Reshaping an antibody against a MoaD/ThiS family protein

The starting design was an antibody Fv that sat across a short helix and neighbouring loops of a MoaD/ThiS family protein from Desulfobacula sp. Every structure and binding effect here was predicted by computation, and none was measured.

Target sequence: MSVNVRLFGTLSRTFEDYHHSCGLDIAIASRGDIHDLLVHLDLIGESIGMVFMDDKQVNNTTKLNDNARIKIFQPIFGG

Starting design: VH: QVQLVQSGGGVVQPGRSLKLSCLASGYSITSYSMNWVKQRPGRGLEWIGRILPHKGSTHYNQDFKDRFTISRDKSKNTLYLQMNSLRPEDTAVYYCARLDLIKLDDWGQGTLVTVSS VL: DIQMTQSPSTLSASVGDRVTITCKASENIDFPVSWYQQKPGKAPKLLIYGADILETGVPSRFSGSGSGTDFTLTISSLQPDDFATYYCGQLYGYEITFGQGTKVEVK

Here is the predicted structure of the unmutated complex.
């Protein structure tokens, strides 16, 4: 199993090999969730806004789907 | 085929340093969280720390943070454990292990470190 | 800090016995628990992950269950190859915590 992750805002700046056109392909073996993915990417201590999986907003306990497309955004403050 | 082959152990005197190696084959070590685990003779497993994929940031068990350093070399596909100021209680078998999100699914064969005079 | 407490510490059993090992987390964080088997002189071997998912190649006599703070490894009919030490492990945040181990030995 695998998922593709795209990072928005400044989240990608700490990732050496990140290219937005292809994102990050991450191998998953089983019933991991969004929280496990955030740990894998070292994003638990970061300011994370919204997370989307296949165009639906999800939370940290949402289980990962095979071949899912995941987008991770920074929080939006004010207007 | 995924495989972890360890090296670098031996007998050292207290106060000295030692660097352990863990060579991965079948995958890139920058794509998975790589971990070190300590097991003292006749004792249980104790997690030392990990290096995370992509960013290469490290996280440690508080008991080891000051003396042990985890690093990697992407070009050699090799994980390292630098152990400094060694003490007799550091005598143990040290394992490297791959974390696949929620499971340690591949372990090296272990490396014995003996700290004695 | 999460602590994982296994019971019993040592278990004497005979071939054919049903063996049950428990692992209790100090907090209910609903994170995955894995179970490992270790024989003397060898690396730990993953048996079960996600509390109840059998790793490929592991015999079906092994099973896992539990949620919250209480997790169980069961061997339905103990075989000679199953005399070993068993560990539970839990990933919480960036850290991994192991139970202290349960030695299953010949009665």
């Amino acid at each position: 199993m695998s998922v593709n992750v795209r990072l928005f805002g400044t989240l990608s700046r700490t990732f050496e090999d990140y290219h937005h056109s292809c994102g990050l392909d991450i191998a998953i073996a089983s019933r991991g969730d969004i929280h496990d993915l955030l740990v894998h990417l070292d994003l638990i201590g970061e300011s994370i806004g919204m997370v989307f999986m296949d165009d639906k907003q999800v939370n940290n306990t949402t289980k990962l789907n095979d071949n899912a497309r995941i987008k991770i955004f920074q929080p939006i403050f004010g207007g | 085929q995924v495989q972890l082959v360890q090296s670098g152990g031996g007998v050292v005197q207290p106060g000295r340093s030692l660097k352990l190696s863990c060579l991965a084959s079948g995958y890139s070590i920058t794509s998975y969280s790589m971990n070190w685990v300590k097991q003292r003779p006749g004792r249980g497993l104790e997690w030392i720390g990990r290096i995370l994929p992509h960013k290469g940031s490290t996280h440690y068990n508080q008991d080891f943070k000051d003396r042990f350093t985890i690093s990697r070399d992407k070009s050699k596909n090799t994980l390292y454990l630098q152990m400094n100021s060694l003490r007799p209680e550091d005598t143990a078998v040290y394992y490297c292990a791959r974390l696949d999100l929620i499971k340690l699914d591949d372990w090296g064969q272990g490396t014995l470190v003996t700290v004695s005079s | 800090d999460i602590q994982m407490t296994q019971s019993p510490s040592t278990l004497s059993a005979s071939v054919g016995d049903r063996v049950t090992i428990t692992c209790k987390a100090s907090e209910n964080i609903d994170f995955p628990v894995s179970w490992y088997q270790q024989k003397p002189g060898k690396a730990p071997k993953l048996l079960i992950y996600g509390a109840d998912i059998l790793e490929t190649g592991v015999p079906s006599r092994f099973s896992g269950s539990g949620s919250g703070t209480d997790f169980t490894l069961t061997i339905s009919s103990l075989q000679p190859d199953d005399f070993a030490t068993y560990y539970c492990g839990q990933l919480y945040g960036y850290e991994i915590t192991f139970g202290q181990g349960t030695k299953v030995e010949v009665k």

Binder residues carry HC or LC, for heavy or light chain, and are numbered sequentially along each chain; unprefixed residues belong to the target. CDR-H2 gathered around D42, hydrogen bonding to it through HC S57 and HC H59, and reached across to F15. CDR-H3 lay against I28, A29, D36 and H40, while the light chain met R31, H35, V39, D42 and I44. Each round was built on, and compared with, the best design so far, called the reference.

Round one made the swap LC F31->Y in CDR-L1, where the phenylalanine had rested on H35. Predicted binding was much stronger, and this became the reference. The tyrosine packed against D36 and hydrogen bonded to it, suggesting that the added hydroxyl suited this acidic part of the helix.

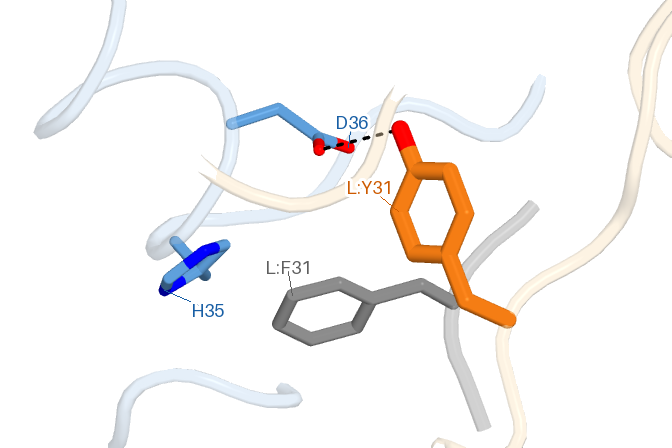
LC F31->Y beside H35 and D36, with the old side chain gray, the new one orange and target residues blue. Each close-up shows one of several predicted models, with close polar atoms joined by dashes; some don't hold up in repeat predictions, and the text doesn't count them.

Round two tried HC S31->L in CDR-H1, where the serine only grazed H40. Predicted binding was essentially unchanged, so the reference stayed. Leucine also just brushed H40, apparently finding little surface to bury.

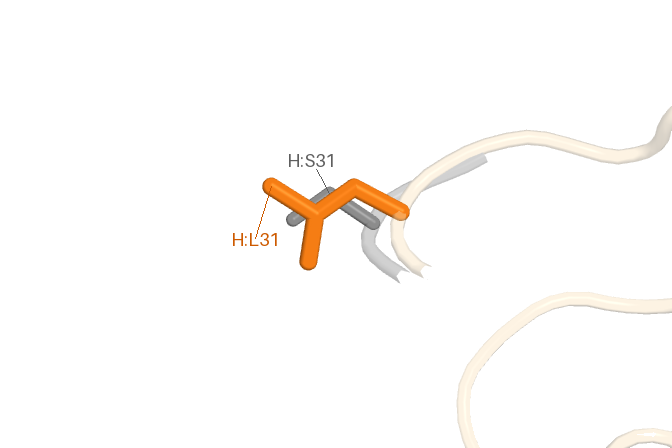
HC S31->L, with no target residue near enough to be drawn.

In round three came LC G93->Q, at a CDR-L3 glycine lightly touching H35 and V39. The swap was predicted to weaken binding greatly and was dropped. Glutamine made only glancing contact with V39 and I44, while HC H54 lost its hold on H40 and L41. A side chain here may have nudged the whole antibody out of place.

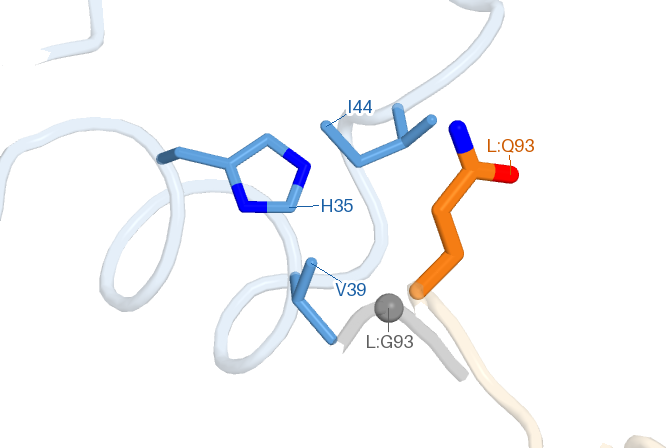
LC G93->Q near H35, V39 and I44.

Round four combined HC H54->D, HC I102->L, LC Y31->H and LC Y94->R. HC H54 had contacted F15, E16, L24, H40 and L41, and HC I102 had packed on A29, R31 and D36. LC Y31 had bonded to D36, and LC Y94 had engaged V39, D42 and I44. The predicted effect was strongly negative, and the set was discarded. No reliable bound arrangement emerged. Placing a charge against greasy F15 and L41 could have been costly, but no single swap could be blamed.

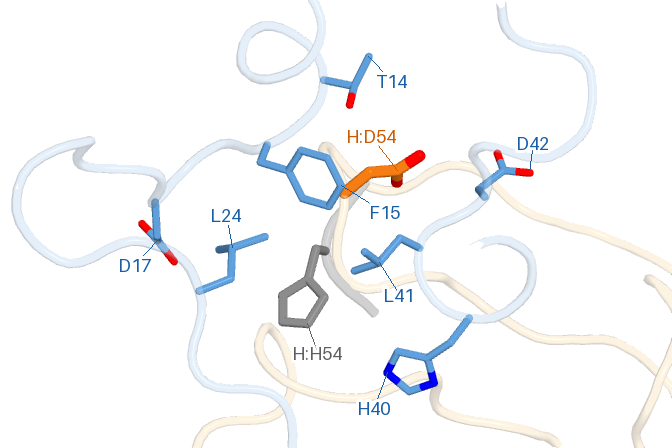
HC H54->D, with nearby F15, L24, H40 and L41.

Round five removed a hydroxyl with LC Y92->F, at a CDR-L3 residue packed against H35. Predicted binding was weaker, and the tyrosine stayed. Phenylalanine kept no steady contact with the target, so the hydroxyl may have helped position the ring.

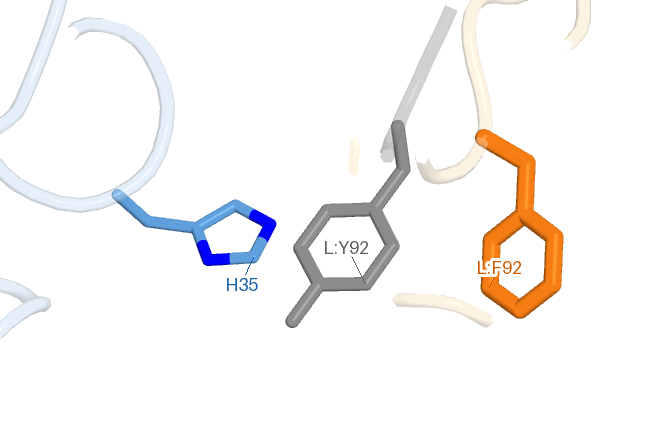
LC Y92->F beside H35.

Round six turned to CDR-H3 with HC L101->F; the leucine had lain against I28, D36 and H40. This was predicted to strengthen binding, and it became the reference. Phenylalanine kept those neighbours and also reached G32, L37 and L64. The larger ring probably filled a hydrophobic hollow beside the helix more completely.

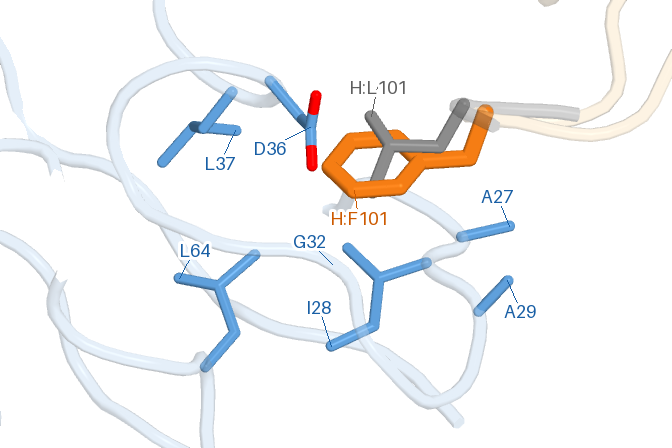
HC L101->F among I28, G32, D36, L37 and L64.

Round seven brought together HC S31->D, LC Y31->D, LC G93->Y and LC Y94->T. The serine had skimmed H40 and the glycine H35 and V39, while LC Y31 had bonded to D36 and LC Y94 to D42 and the I44 backbone. Predicted binding was far weaker, and none was kept. The complex could not be modelled with confidence. Repulsion between LC D31 and D36, or crowding at LC 93, were plausible causes that this round could not separate.

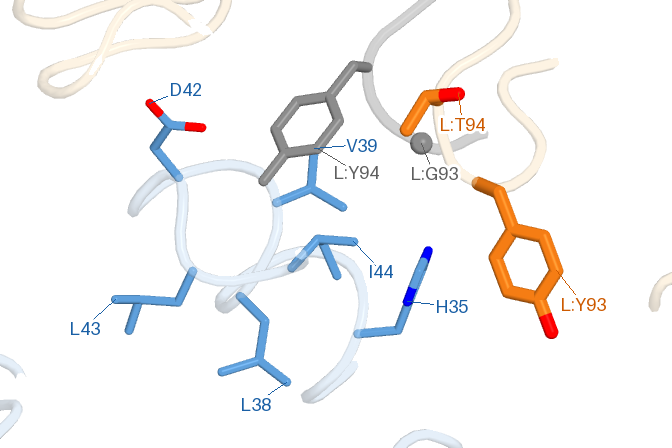
LC Y94->T and LC G93->Y near H35, V39, D42 and I44.

Round eight tested LC D30->Y, at a CDR-L1 position with no lasting target contact. The predicted effect was negative, so the reference stood. Tyrosine found no steady partner either, and the contacts did not explain the loss.

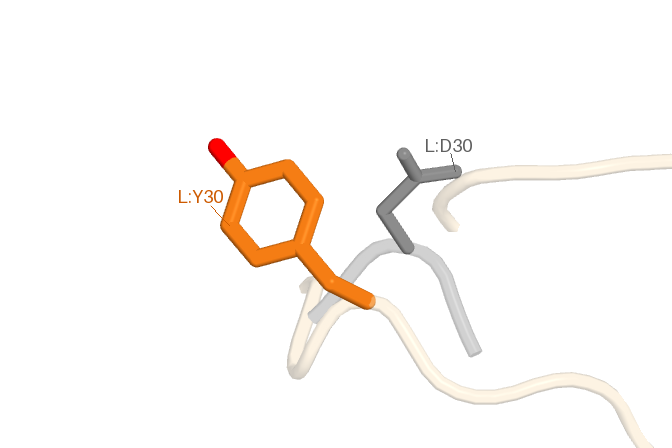
LC D30->Y, with no target residue within drawing range.

Round nine moved to the framework for LC Y49->S, where the tyrosine just reached S30. This was predicted to weaken binding and was set aside. Serine made no steady contact, HC F101 lost G32, and HC I102 lost A29 and R31. The ring may have been bracing CDR-H3 against that target loop.

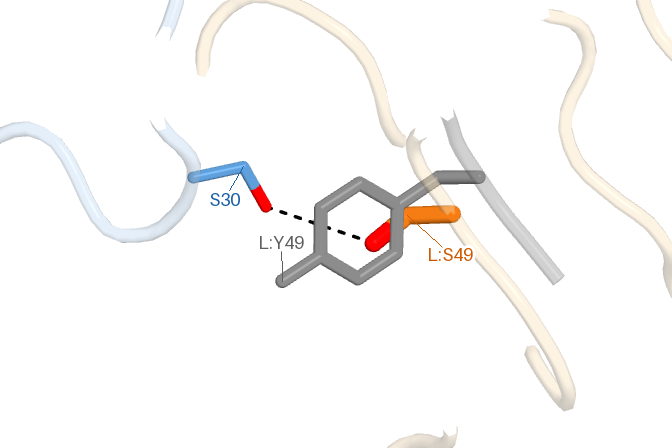
LC Y49->S near S30.

Round ten tried LC Y92->Q, again replacing the ring that lay on H35. Predicted binding was weaker, and the reference held. Glutamine had no stable target contact, and LC Y31 traded its hydrogen bond to D36 for one to H35. Since neither a plain ring nor a polar amide had substituted, the position seemed to need the whole tyrosine.

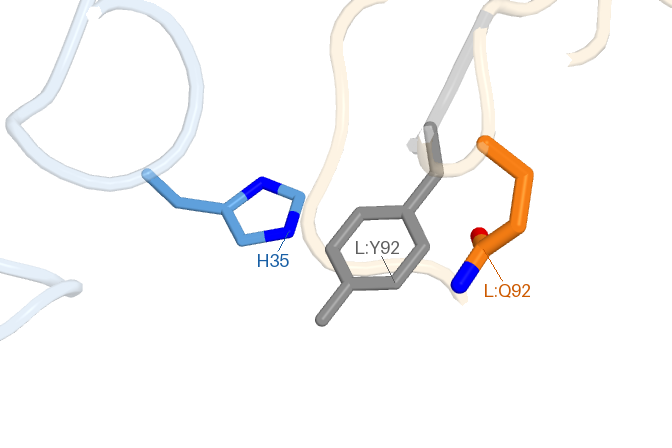
LC Y92->Q beside H35.

Round eleven combined HC S31->L, LC D30->Y, LC P32->N and LC I53->V. The serine had grazed H40, the aspartate and proline had lacked steady contacts, and the CDR-L2 isoleucine had packed on S30 and R31. The predicted effect was positive, and all four entered the reference. The new residues touched the target only lightly: HC L31 at H40, LC Y30 at T61, LC N32 at D36 and LC V53 at S30 and R31. However, LC Y31 now leaned on R31, and HC H54 gained I26, so the interface may have settled differently. No swap could take individual credit, though the first two, tried alone on earlier references, had been neutral and unfavourable respectively.

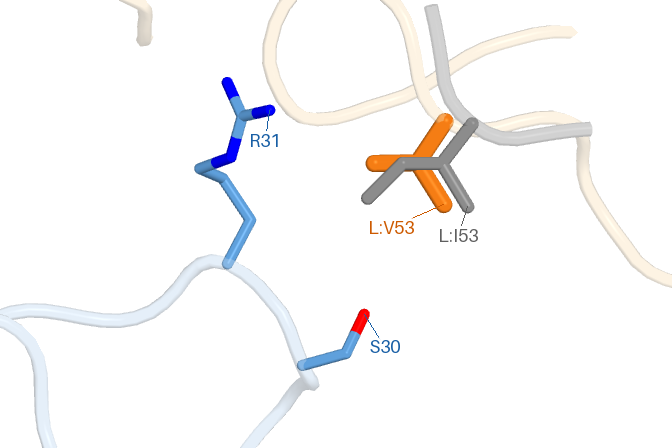
LC I53->V next to S30 and R31.

Round twelve made the swap HC L52->Y in CDR-H2, where leucine packed on D42. Predicted binding was weaker, so leucine remained. Tyrosine still lay on D42, and HC K55 gained a salt bridge there, but HC H59 lost its bond to D42 and LC Y94 slipped from V39 and the L43 backbone. The bulkier ring probably disturbed a closely fitted cluster.

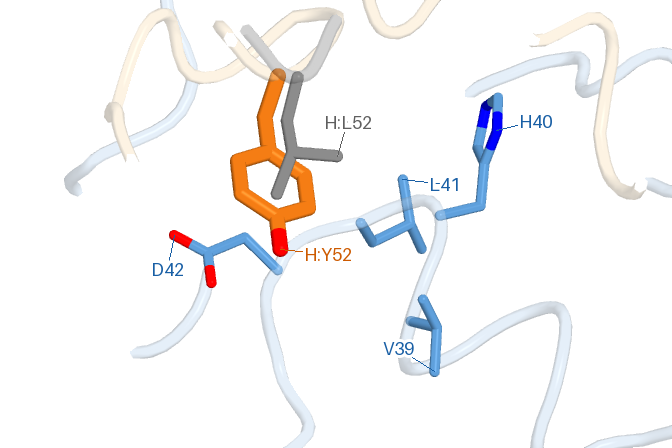
HC L52->Y near V39, H40, L41 and D42.

Round thirteen tried LC Y31->P. By now this tyrosine packed on R31 and D33 and hydrogen bonded to D33 and D36. Predicted binding hardly moved, and the reference was retained. Proline merely brushed R31 and K63, but LC N32 formed a hydrogen bond to D36. That neighbour, absent in round one, may have covered for the missing hydroxyl.

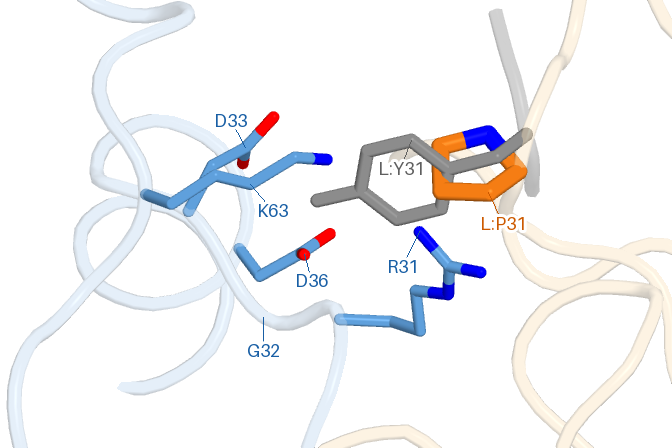
LC Y31->P near R31, D33, D36 and K63.

Round fourteen joined HC R50->H, HC P53->Y, HC F101->R and LC G93->L. The arginine had grazed V39, the proline had packed on H40, the phenylalanine had filled the hollow by I28, L37 and L64, and the glycine backbone had bonded to H35. Together they were predicted to weaken binding severely and were rejected. No dependable placement was found. Burying a charge in the hollow or crowding LC 93 might each have contributed, but neither was isolated.

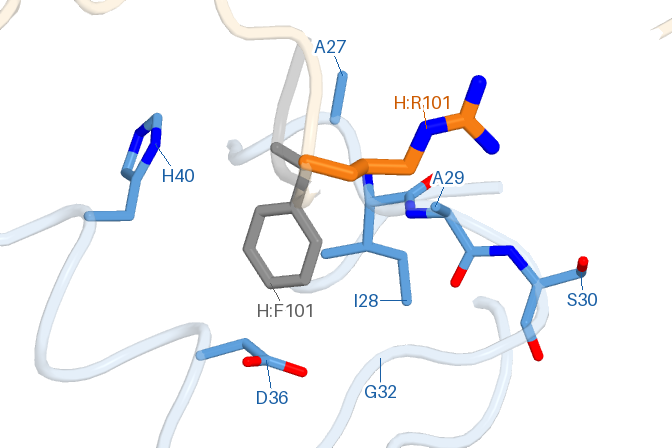
HC F101->R laid onto the earlier design's pose, near I28, A29, D36 and H40.

Round fifteen tested LC Y94->I. The tyrosine had packed on V39, D42 and I44 and hydrogen bonded to D42 and the L43 and I44 backbone. Predicted binding was about the same, and the reference stayed. Isoleucine only skimmed V39 and D42, while HC H59 gained packing on D42 and the LC Y92 backbone bonded to H35. Those gains may have offset the loss, a reminder that a well-connected residue need not be indispensable.

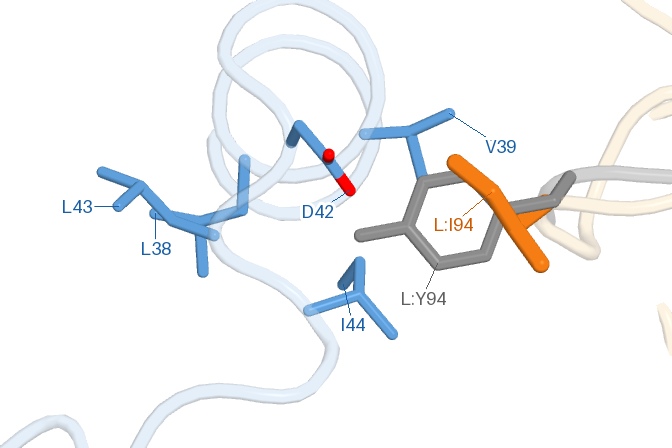
LC Y94->I near V39, D42, L43 and I44.

The best design overall was the reference from round eleven, with much stronger predicted binding than the start and a confidently modelled interface. It carried HC S31->L, HC L101->F, LC D30->Y, LC F31->Y, LC P32->N and LC I53->V.

Final design: VH: QVQLVQSGGGVVQPGRSLKLSCLASGYSITLYSMNWVKQRPGRGLEWIGRILPHKGSTHYNQDFKDRFTISRDKSKNTLYLQMNSLRPEDTAVYYCARLDFIKLDDWGQGTLVTVSS VL: DIQMTQSPSTLSASVGDRVTITCKASENIYYNVSWYQQKPGKAPKLLIYGADVLETGVPSRFSGSGSGTDFTLTISSLQPDDFATYYCGQLYGYEITFGQGTKVEVK

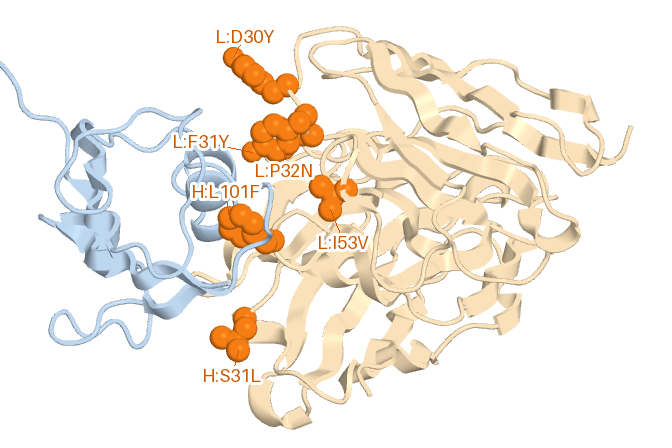
The final complex, with the target pale blue, the binder pale orange and side chains changed from the start as orange spheres.

For this target, the predictions favoured a large hydrophobic ring at HC 101, in the hollow lined by I26, I28, L37 and L64, and a hydrogen bond donor for D36, from LC Y31 or perhaps LC N32. They favoured tyrosine at LC 92 against H35, tyrosine at LC 49 beside S30, and glycine at LC 93. Around D42, the best model kept leucine at HC 52 among the polar HC K55, HC S57 and HC H59, with HC H54 on F15 nearby, while LC 94 tolerated either tyrosine or isoleucine. The predictions argued against added bulk at LC 93 or HC 52, against trimming LC Y49 or LC Y92 and, less certainly because those swaps came in groups, against new charges at the main contact positions.